The VH and VL of this antibody Fv cover a broad patch where the target's strands run into its loops. VL lies mostly over strand residues such as W82, Y86, S95 and L98, while VH reaches the loops that carry E77, N79, F80 and the D122 to Y125 stretch. It's a mixed surface: aromatic rings, a couple of acids, and the arginines R116 and R120. The target is CUB and sushi domain-containing protein 3-like, from the lancelet Branchiostoma, and the sequence here may be one domain of it. Everything below, structures and outcomes alike, is computed, and none of it has been measured at the bench.

Target sequence: MLWCWKLILVTTWMLHRHTGHAQEWGDCGGNITGQSSGFVHSPNYPGRYSNNLDCTWTIEVNEWEGVSLTPVSFNLEENFDWLGVYKKGVDNFISLGLFTGTNFTEKLVAWSHTIRLVFRTDYSYSEDGFKIHFEGNKITEKI

Starting design, VH and VL: VH: QVQLLESGAVLARPGTSVKISCKASGFPFRNIALHWVKQRPGQGLEWIGGNRMRNGDAMYDPKFQGRVTITADTSTSTVFMELSSLRSEDTAVYYCARKLSFHPMYWGQGTLVTVSS VL: DIQMTQSPSSLSASVGDRVTITCKASQDILFWLSWYQQKPEKAPKSLIYYRKFKNDGVPSRFSGSGSGTDYTLTISSLQPEDFATYYCLQNPWDPSTFGGGTKVEIK

Folding the sequences together gives this model.
């Protein structure tokens, strides 16, 4: 009886780990907390995003971790639609990058437990959008 | 190099319409957005609207919605602004400007429109 | 609409003076603030975009700063050619909106 129960729990846990997928956020904005990793994508991804979007995601990982962003895909209308990446400074947000077209290609390490992503699209024309993997990187040293 | 050449000064009567132009050169016409900015004598700058050359989509400030039409002719690389039901407060210089999110605006020389009875 | 409040509306200064012009936005504009110079009877000329980046050919005496809602144009040592009207602009948020302008006059 106890052995069968333990085997069921181990099997269930292993199945969740093998079949589980990282959580995705694809609505226009939102607060992402309590997650050590996941994906943020443009609305309608993998389809084209809409015009006139103003989407803000706030990503908060554990206090002693820094957020890293790895682009899975990135295609915005160059010079018209943009994704901005910001981190929390002492009094204000600090710009970490401004991305348009296909120019978000390398991992971005924010060195902050909280970041803001801002996705703005103009009144005309769109592209395939983006999908970005975020993860918390542990910091083992004291401040 | 980008050049924006606007049409010449216009004198018009109240209640009529005016159509002014902006000819673009130095970039592929279809890869830009052209916007129109109003400046009354001795006054500041006021955005009117813009047109995306790639597909013809336009956007207008609500203050001008219904009286202004921005169109394009890709064969001549020219954008037009038509302003109807002219009033004395429409007397102004009208600038065309290239607008891209990651670049400063590039301005034409301006077109003076004078509305007087 | 994002309102841009520019101050002062005018100022008088001498060649060599340090000049500071401010713009306040009605909401956080995330550094999307540009500065333009306009001389009488001329089209506006781009100086600064994205808060602090100079357009080509802009002299080193011009600088931009700020964050959130509060942004500043500084001319470190005013030159005779700098007497003009200066405008701020936010433009990634539709509709684009200009500040009211600051006229810099010779003292």

Numbering is sequential along each chain, so it won't match the usual antibody schemes. Each variant is built on the running best at that point.

**Variant 1: VH positions 52 and 101**

Change: R to N at VH position 52 and S to D at VH position 101. Predicted effect on the binder's hold on the target: far looser. The running best stays the starting design. R52, in CDR-H2, forms salt bridges with E77 and D122 and lies against F80, Y123 and S124. S101, in CDR-H3, shares a backbone-to-backbone H-bond with N79. The model can't place either new side chain reliably, so there are no new contacts to read. N has no charge to offer the two acids, which may be part of the trouble, but two substitutions are mixed here.

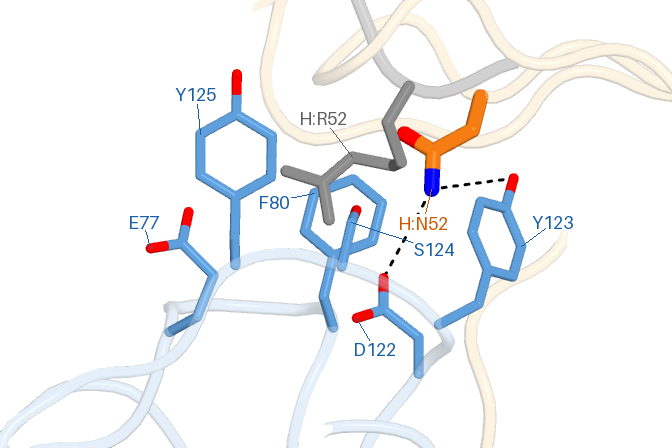
R to N at VH position 52, with the old side chain in gray, the new one in orange and target residues E77, F80, D122, Y123, S124 and Y125 in blue. Throughout, dashed lines are the polar contacts of just the one model drawn; the discussion ignores those that don't recur across predictions.

**Variant 2: VH position 52**

Here's my read on R to N at VH position 52, this time alone: probably a large loss in affinity, going by the prediction. The starting design remains the running best. This isolates the CDR-H2 substitution, and again the modelled N52 has no trustworthy position. What goes missing is a positive side chain sitting between two target acids, E77 and D122. N is polar but neutral, so the likeliest reason is the lost charge pairing.

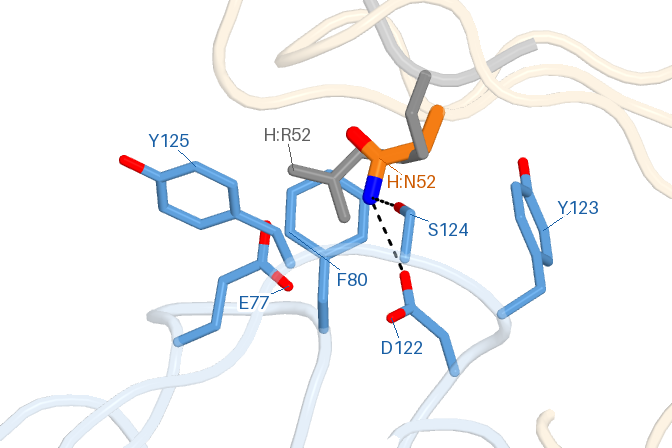
R to N at VH position 52, shown with target residues E77, F80, D122, Y123, S124 and Y125.

**Variant 3: VH position 31 and VL position 30**

Our calculations indicate that N to D at VH position 31 with L to Y at VL position 30 favors complex formation with the target. This variant becomes the running best. In CDR-H1, D31 only grazes F80, just as N31 did. In CDR-L1, L30 rests on Y86 and V118; Y30 keeps both, adds contact with R116 and makes an H-bond to it. A few contacts disappear elsewhere: VH R54's H-bond to Y125, VH L100 against N79 and VL P92 against W82. Y offers both an aromatic ring and a polar hydroxyl, which plausibly suits this spot, though the pair isn't separated.

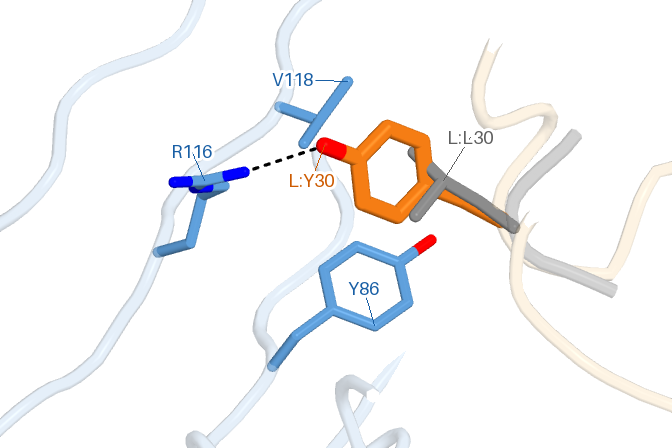
L to Y at VL position 30, shown with target residues Y86, R116 and V118.

**Variant 4: VH positions 32 and 52**

It seems that I to F at VH position 32 with R to N at VH position 52, when placed in the running best, is unfavorable to binding, by the model's estimate. The running best is unchanged. F32, in CDR-H1, touches F80 as lightly as I32 did. N52 is placed this time: it still lies against F80, Y123 and S124, and it gains an H-bond to S124 plus one from its own backbone to Y123. The salt bridges to E77 and D122 are gone, however, and so are the VH A33 contact with F80 and the H-bonds from VH N55 and D57 to S124. New polar contacts probably don't make up for the lost charge pairing, though F32 may contribute.

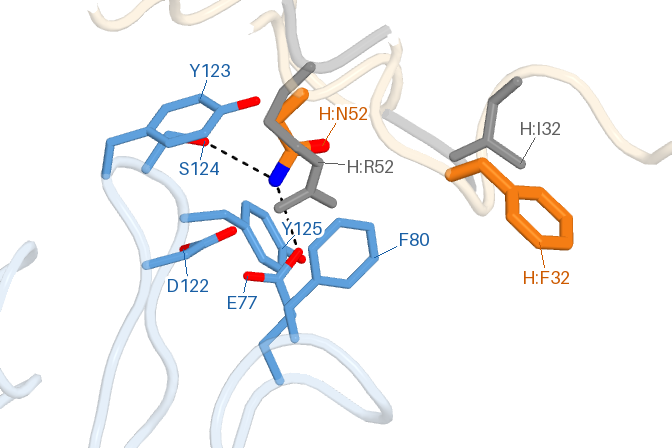
I to F at VH position 32 and R to N at VH position 52, shown with target residues E77, F80, D122, Y123, S124 and Y125.

**Variant 5: VH position 52 and VL position 93**

Carrying R to N at VH position 52 and W to S at VL position 93, the binder is predicted to be a far weaker one than the running best, which stays in place. W93, in CDR-L3, makes an H-bond to D54 and lies against D54 and R120, while R52 holds its usual acids. Neither replacement settles into a dependable position. S is much smaller than W and can't cover the same surface, so both ends of the interface may suffer; the split between them is unknown.

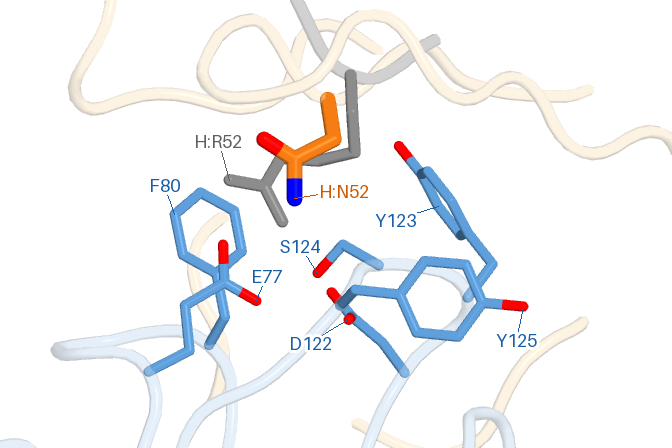
R to N at VH position 52, shown with target residues E77, F80, D122, Y123, S124 and Y125.

**Variant 6: VH position 57**

Judged against the running best, D to A at VH position 57 confers no real change in predicted binding. The running best is kept. D57, in CDR-H2, touches Y123 and S124 and makes an H-bond to S124. A57 keeps only the contact with Y123. Since a small, nonpolar side chain does about as well in the model, the H-bond to S124 probably contributes little overall.

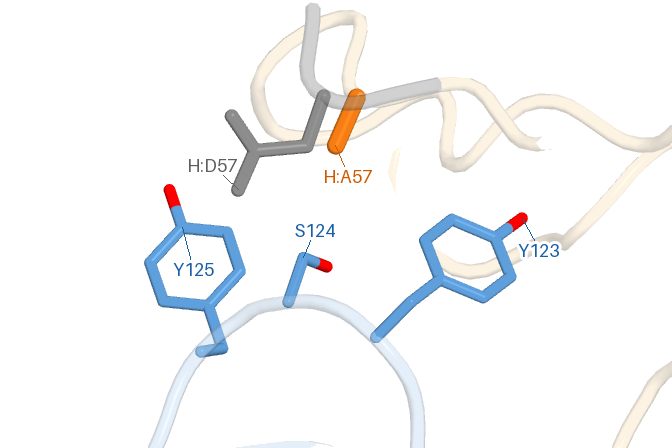
D to A at VH position 57, shown with target residues Y123, S124 and Y125.

**Variant 7: VH position 33 and VL position 31**

Change: A to T at VH position 33 and F to S at VL position 31. Predicted effect on the binder's hold on the target: far looser. The running best doesn't move. A33, in CDR-H1, sits against F80, and F31, in CDR-L1, lies on Y86 and S95. Neither T33 nor S31 can be positioned with any confidence. Swapping an aromatic ring for a small polar side chain likely costs contact on the VL side, but A33T could matter just as much.

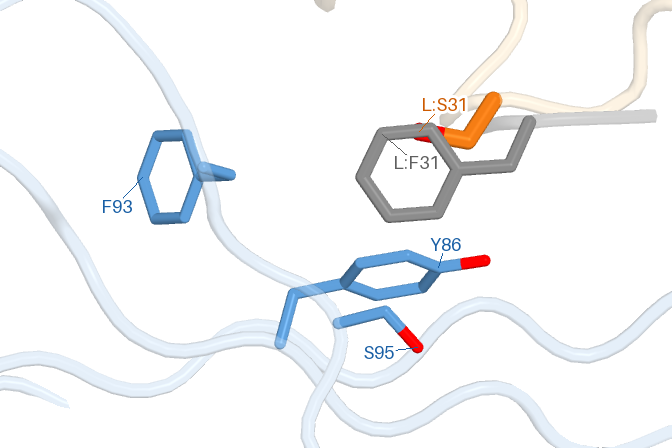
F to S at VL position 31, shown with target residues Y86, F93 and S95.

**Variant 8: VH position 52**

Here's my read on R to N at VH position 52, now alone in the improved background: probably a large loss in affinity, as modelled. The running best stands. R52 still bridges E77 and D122 here, and N52 once more lacks a reliable placement. The changes at VH position 31 and VL position 30 don't rescue it, which fits the idea that the CDR-H2 positive charge matters in its own right.

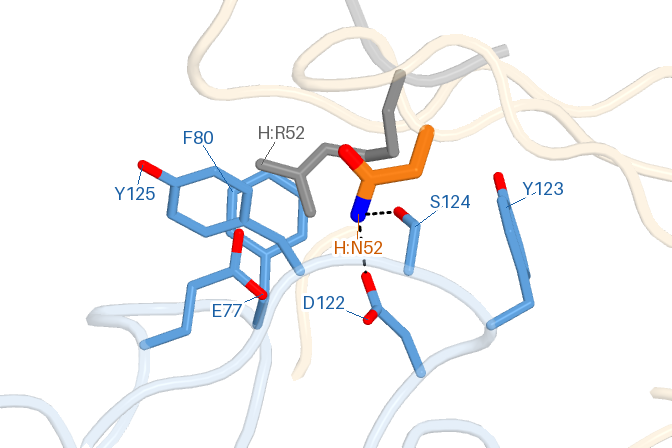
R to N at VH position 52, shown with target residues E77, F80, D122, Y123, S124 and Y125.

**Variant 9: VH positions 35 and 52**

Our calculations indicate that H to V at VH position 35 with R to W at VH position 52 strongly disfavors complex formation with the target. The running best is retained. H35, in CDR-H1, is only lightly in touch with Y123, while R52 is central to the loop contacts. The model gives no dependable position for V35 or W52. W is large and aromatic, which might seem to suit F80 and Y123, but it brings no positive charge for E77 and D122. That is a likely factor, with H35V still unseparated.

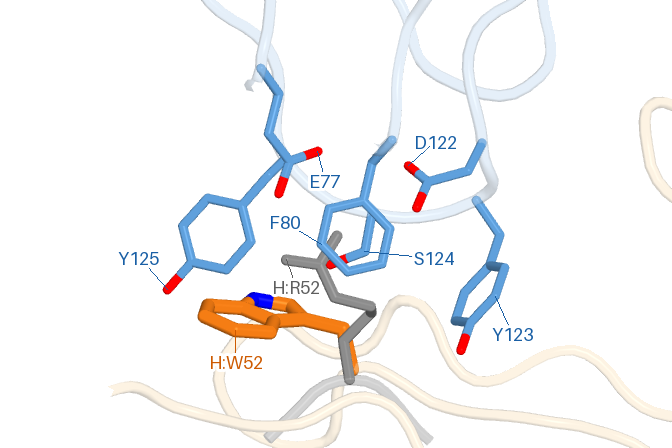
R to W at VH position 52, with the variant laid onto the earlier design's pose and target residues E77, F80, D122, Y123, S124 and Y125 drawn.

**Variant 10: VL positions 31 and 94**

It seems that F to Y at VL position 31 with D to N at VL position 94, when placed in the running best, is favorable to binding in the model's ranking. Both are carried forward in the new running best. In CDR-L1, F31 lies on Y86 and S95; Y31 trades Y86 for I94 and keeps S95. In CDR-L3, D94 rests against Y123, whereas N94 makes only faint contact with N52 and Y123 of the target. VH R52 also shifts some of its contact from S124 to Y125. These modest exchanges don't clearly explain the gain, and neither substitution can claim it alone.

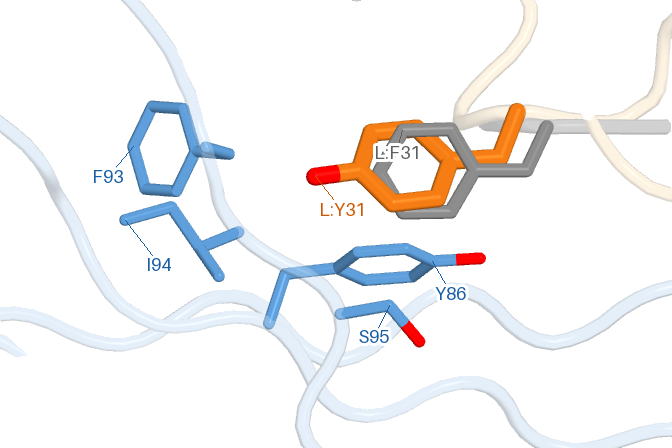
F to Y at VL position 31, shown with target residues Y86, F93, I94 and S95.

**Variant 11: VH position 57 and VL position 31**

Carrying D to P at VH position 57 and Y to S at VL position 31, the binder is probably a weaker one than the running best, according to the model. Nothing is carried forward. P57 loses the H-bond to S124 and just brushes Y123. S31 is left with a slight touch on S95, where Y31 covered I94 and S95. The VH N55 H-bond to S124 and the VL W93 H-bond to D54 vanish too. S's small size probably explains the thinner contact at VL 31, but the two substitutions can't be weighed separately.

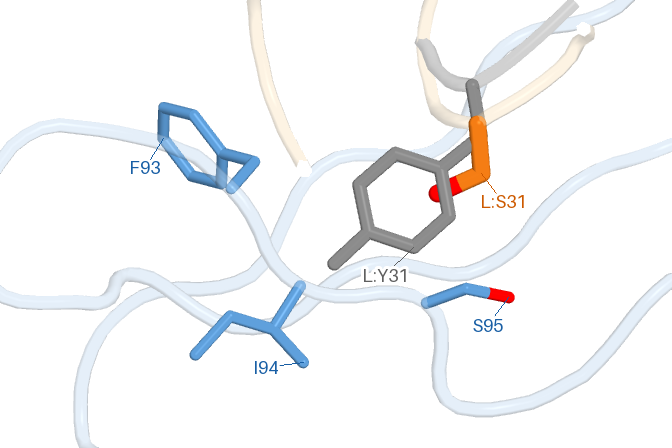
Y to S at VL position 31, shown with target residues F93, I94 and S95.

**Variant 12: VH positions 52 and 54**

Judged against the running best, R to S at VH position 52 with R to K at VH position 54 confers much diminished predicted binding. The running best holds. Both positions are in CDR-H2: R52 pairs with E77 and D122, and R54 lies against Y125. Neither S52 nor K54 has a credible placement. K keeps a positive charge while S doesn't, so the loss at 52 is the likelier culprit, though that isn't proven here.

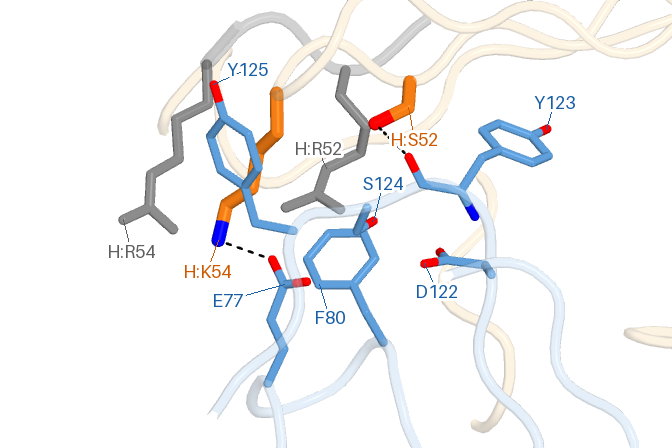
R to S at VH position 52 and R to K at VH position 54, shown with target residues E77, F80, D122, Y123, S124 and Y125.

**Variant 13: VL position 31**

Change: Y to T at VL position 31. Predicted effect on the binder's hold on the target: looser. The running best keeps Y31. This is a clean single test in CDR-L1. Y31 covers I94 and S95, whereas T31 has no lasting contact with the target, and VH R52 loses its contact with Y125. T is smaller and has no ring, so it probably can't reach across the same surface.

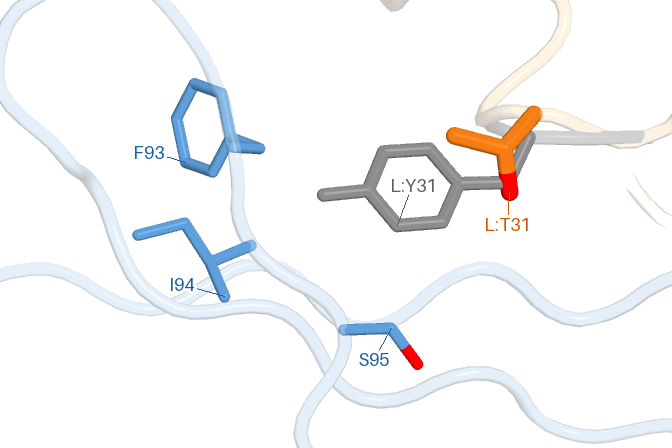
Y to T at VL position 31, shown with target residues F93, I94 and S95.

**Variant 14: VL positions 30 and 92**

Here's my read on Y to L at VL position 30 with P to F at VL position 92: probably a loss in affinity, if the model holds. The running best is untouched. L30 keeps its contact with Y86 and its backbone H-bond there, but gives up R116 and V118, including the H-bond to R116. In CDR-L3, F92 gains contact with V118, stays on R120 and makes a backbone H-bond to it. VH R54 even picks up a salt bridge with E77, while VL W93 loses its H-bond to D54. The missing polar contact with R116 may weigh more than the gains, but the pair remains tangled.

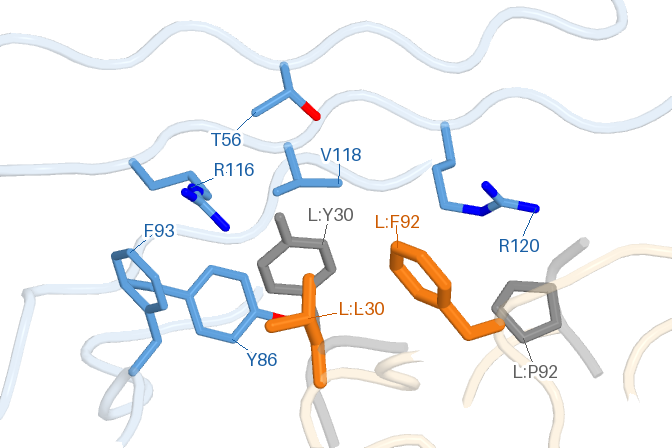
Y to L at VL position 30 and P to F at VL position 92, shown with target residues T56, Y86, F93, R116, V118 and R120.

**Variant 15: VH positions 52 and 102**

Our calculations indicate that R to K at VH position 52 with F to M at VH position 102 strongly disfavors complex formation with the target. The running best carries on. K52 preserves the salt bridges to E77 and D122 and adds H-bonds to Y123 and S124. In CDR-H3, F102 lies on W82 and L98, but M102 hardly meets either, and VH L100 comes away from F80. With the charge kept at 52, the lost aromatic ring at 102 is a reasonable suspect, though K52 isn't cleared.

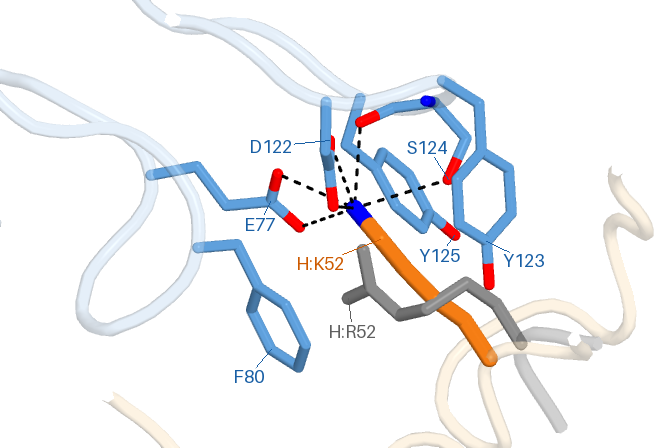
R to K at VH position 52, shown with target residues E77, F80, D122, Y123, S124 and Y125.

**Variant 16: VH position 103**

It seems that H to L at VH position 103, when placed in the running best, is favorable to binding, again as a prediction. L103 joins the running best. H103, in CDR-H3, only skims N79, whereas L103 lies against both N79 and W82. VH R52 regains contact with S124 and VL W32 gains R120, at the price of the backbone H-bond between VH S101 and N79. This is a single substitution, so the gain belongs to it, and a greasy side chain beside W82 is the probable reason.

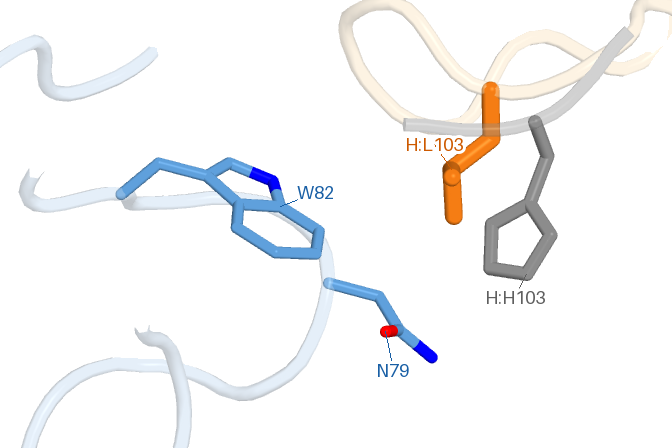
H to L at VH position 103, shown with target residues N79 and W82.

**Variant 17: VH position 55 and VL position 30**

Carrying N to R at VH position 55 and Y to F at VL position 30, the binder is predicted to be a far weaker one than the running best, which is kept. N55, in CDR-H2, makes an H-bond to S124; R55 leaves it and lies on Y125 instead. F30 retains the contacts with Y86, R116 and V118 but, without a hydroxyl, drops the H-bond to R116. VH H35 also loses its contact and H-bond with Y123, although VH R52 gains H-bonds to Y123 and S124. Lost polar contacts may explain the drop, but not which substitution matters more.

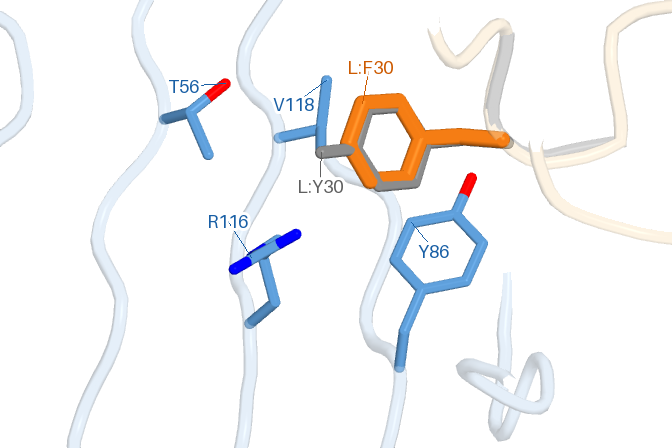
Y to F at VL position 30, shown with target residues T56, Y86, R116 and V118.

**Where it ends up**

The overall best is the variant with L103, which carries D31 and L103 in VH and Y30, Y31 and N94 in VL. It is predicted to bind far better than the starting design, and the model is confident about its interface.

Final design, VH and VL: VH: QVQLLESGAVLARPGTSVKISCKASGFPFRDIALHWVKQRPGQGLEWIGGNRMRNGDAMYDPKFQGRVTITADTSTSTVFMELSSLRSEDTAVYYCARKLSFLPMYWGQGTLVTVSS VL: DIQMTQSPSSLSASVGDRVTITCKASQDIYYWLSWYQQKPEKAPKSLIYYRKFKNDGVPSRFSGSGSGTDYTLTISSLQPEDFATYYCLQNPWNPSTFGGGTKVEIK

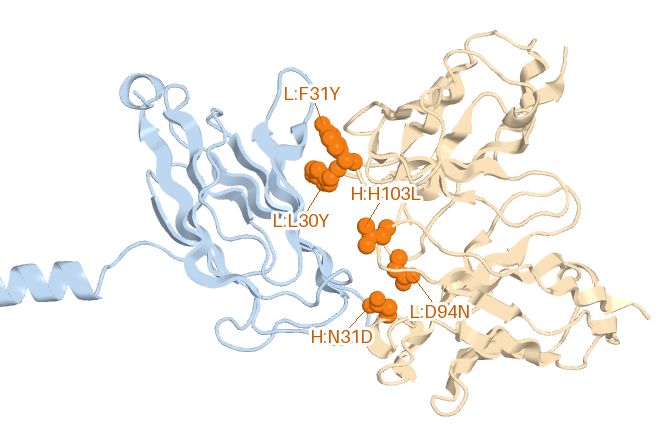
The whole final complex, with the target in pale blue, the binder in pale orange and the side chains that differ from the start as orange spheres.

**What this target wants from a binder**

The predictions favor a positive side chain at VH 52, facing E77 and D122. N there alone is far worse in two backgrounds, and every other variant that removes the charge also ranks lower. K keeps the salt bridges, but it was only tried alongside F102M, so R is the safer choice. VH 54 is also R in the final design, where it pairs with E77; K there is untested on its own.

Around W82 and L98, the predictions favor hydrophobic contact from CDR-H3: L at VH 103 is a clear gain over H, and F at VH 102 looks worth keeping, with some doubt. On the VL side, they favor Y at position 30, which meets Y86, V118 and R116, and an aromatic at position 31 near I94 and S95. T at 31 is worse on its own, and S fares badly in both pairings. Whether Y beats F at either position isn't settled by a single substitution.

VH 57 looks forgiving, since A does about as well as D, though P came with a loss in a pair. I'd be cautious about changing VH 33, VH 55 or VL 93, where the only substitutions tried came in pairs that ranked far worse. Above all, avoid trading away the charge at VH 52 for neutral polar contacts or sheer aromatic bulk.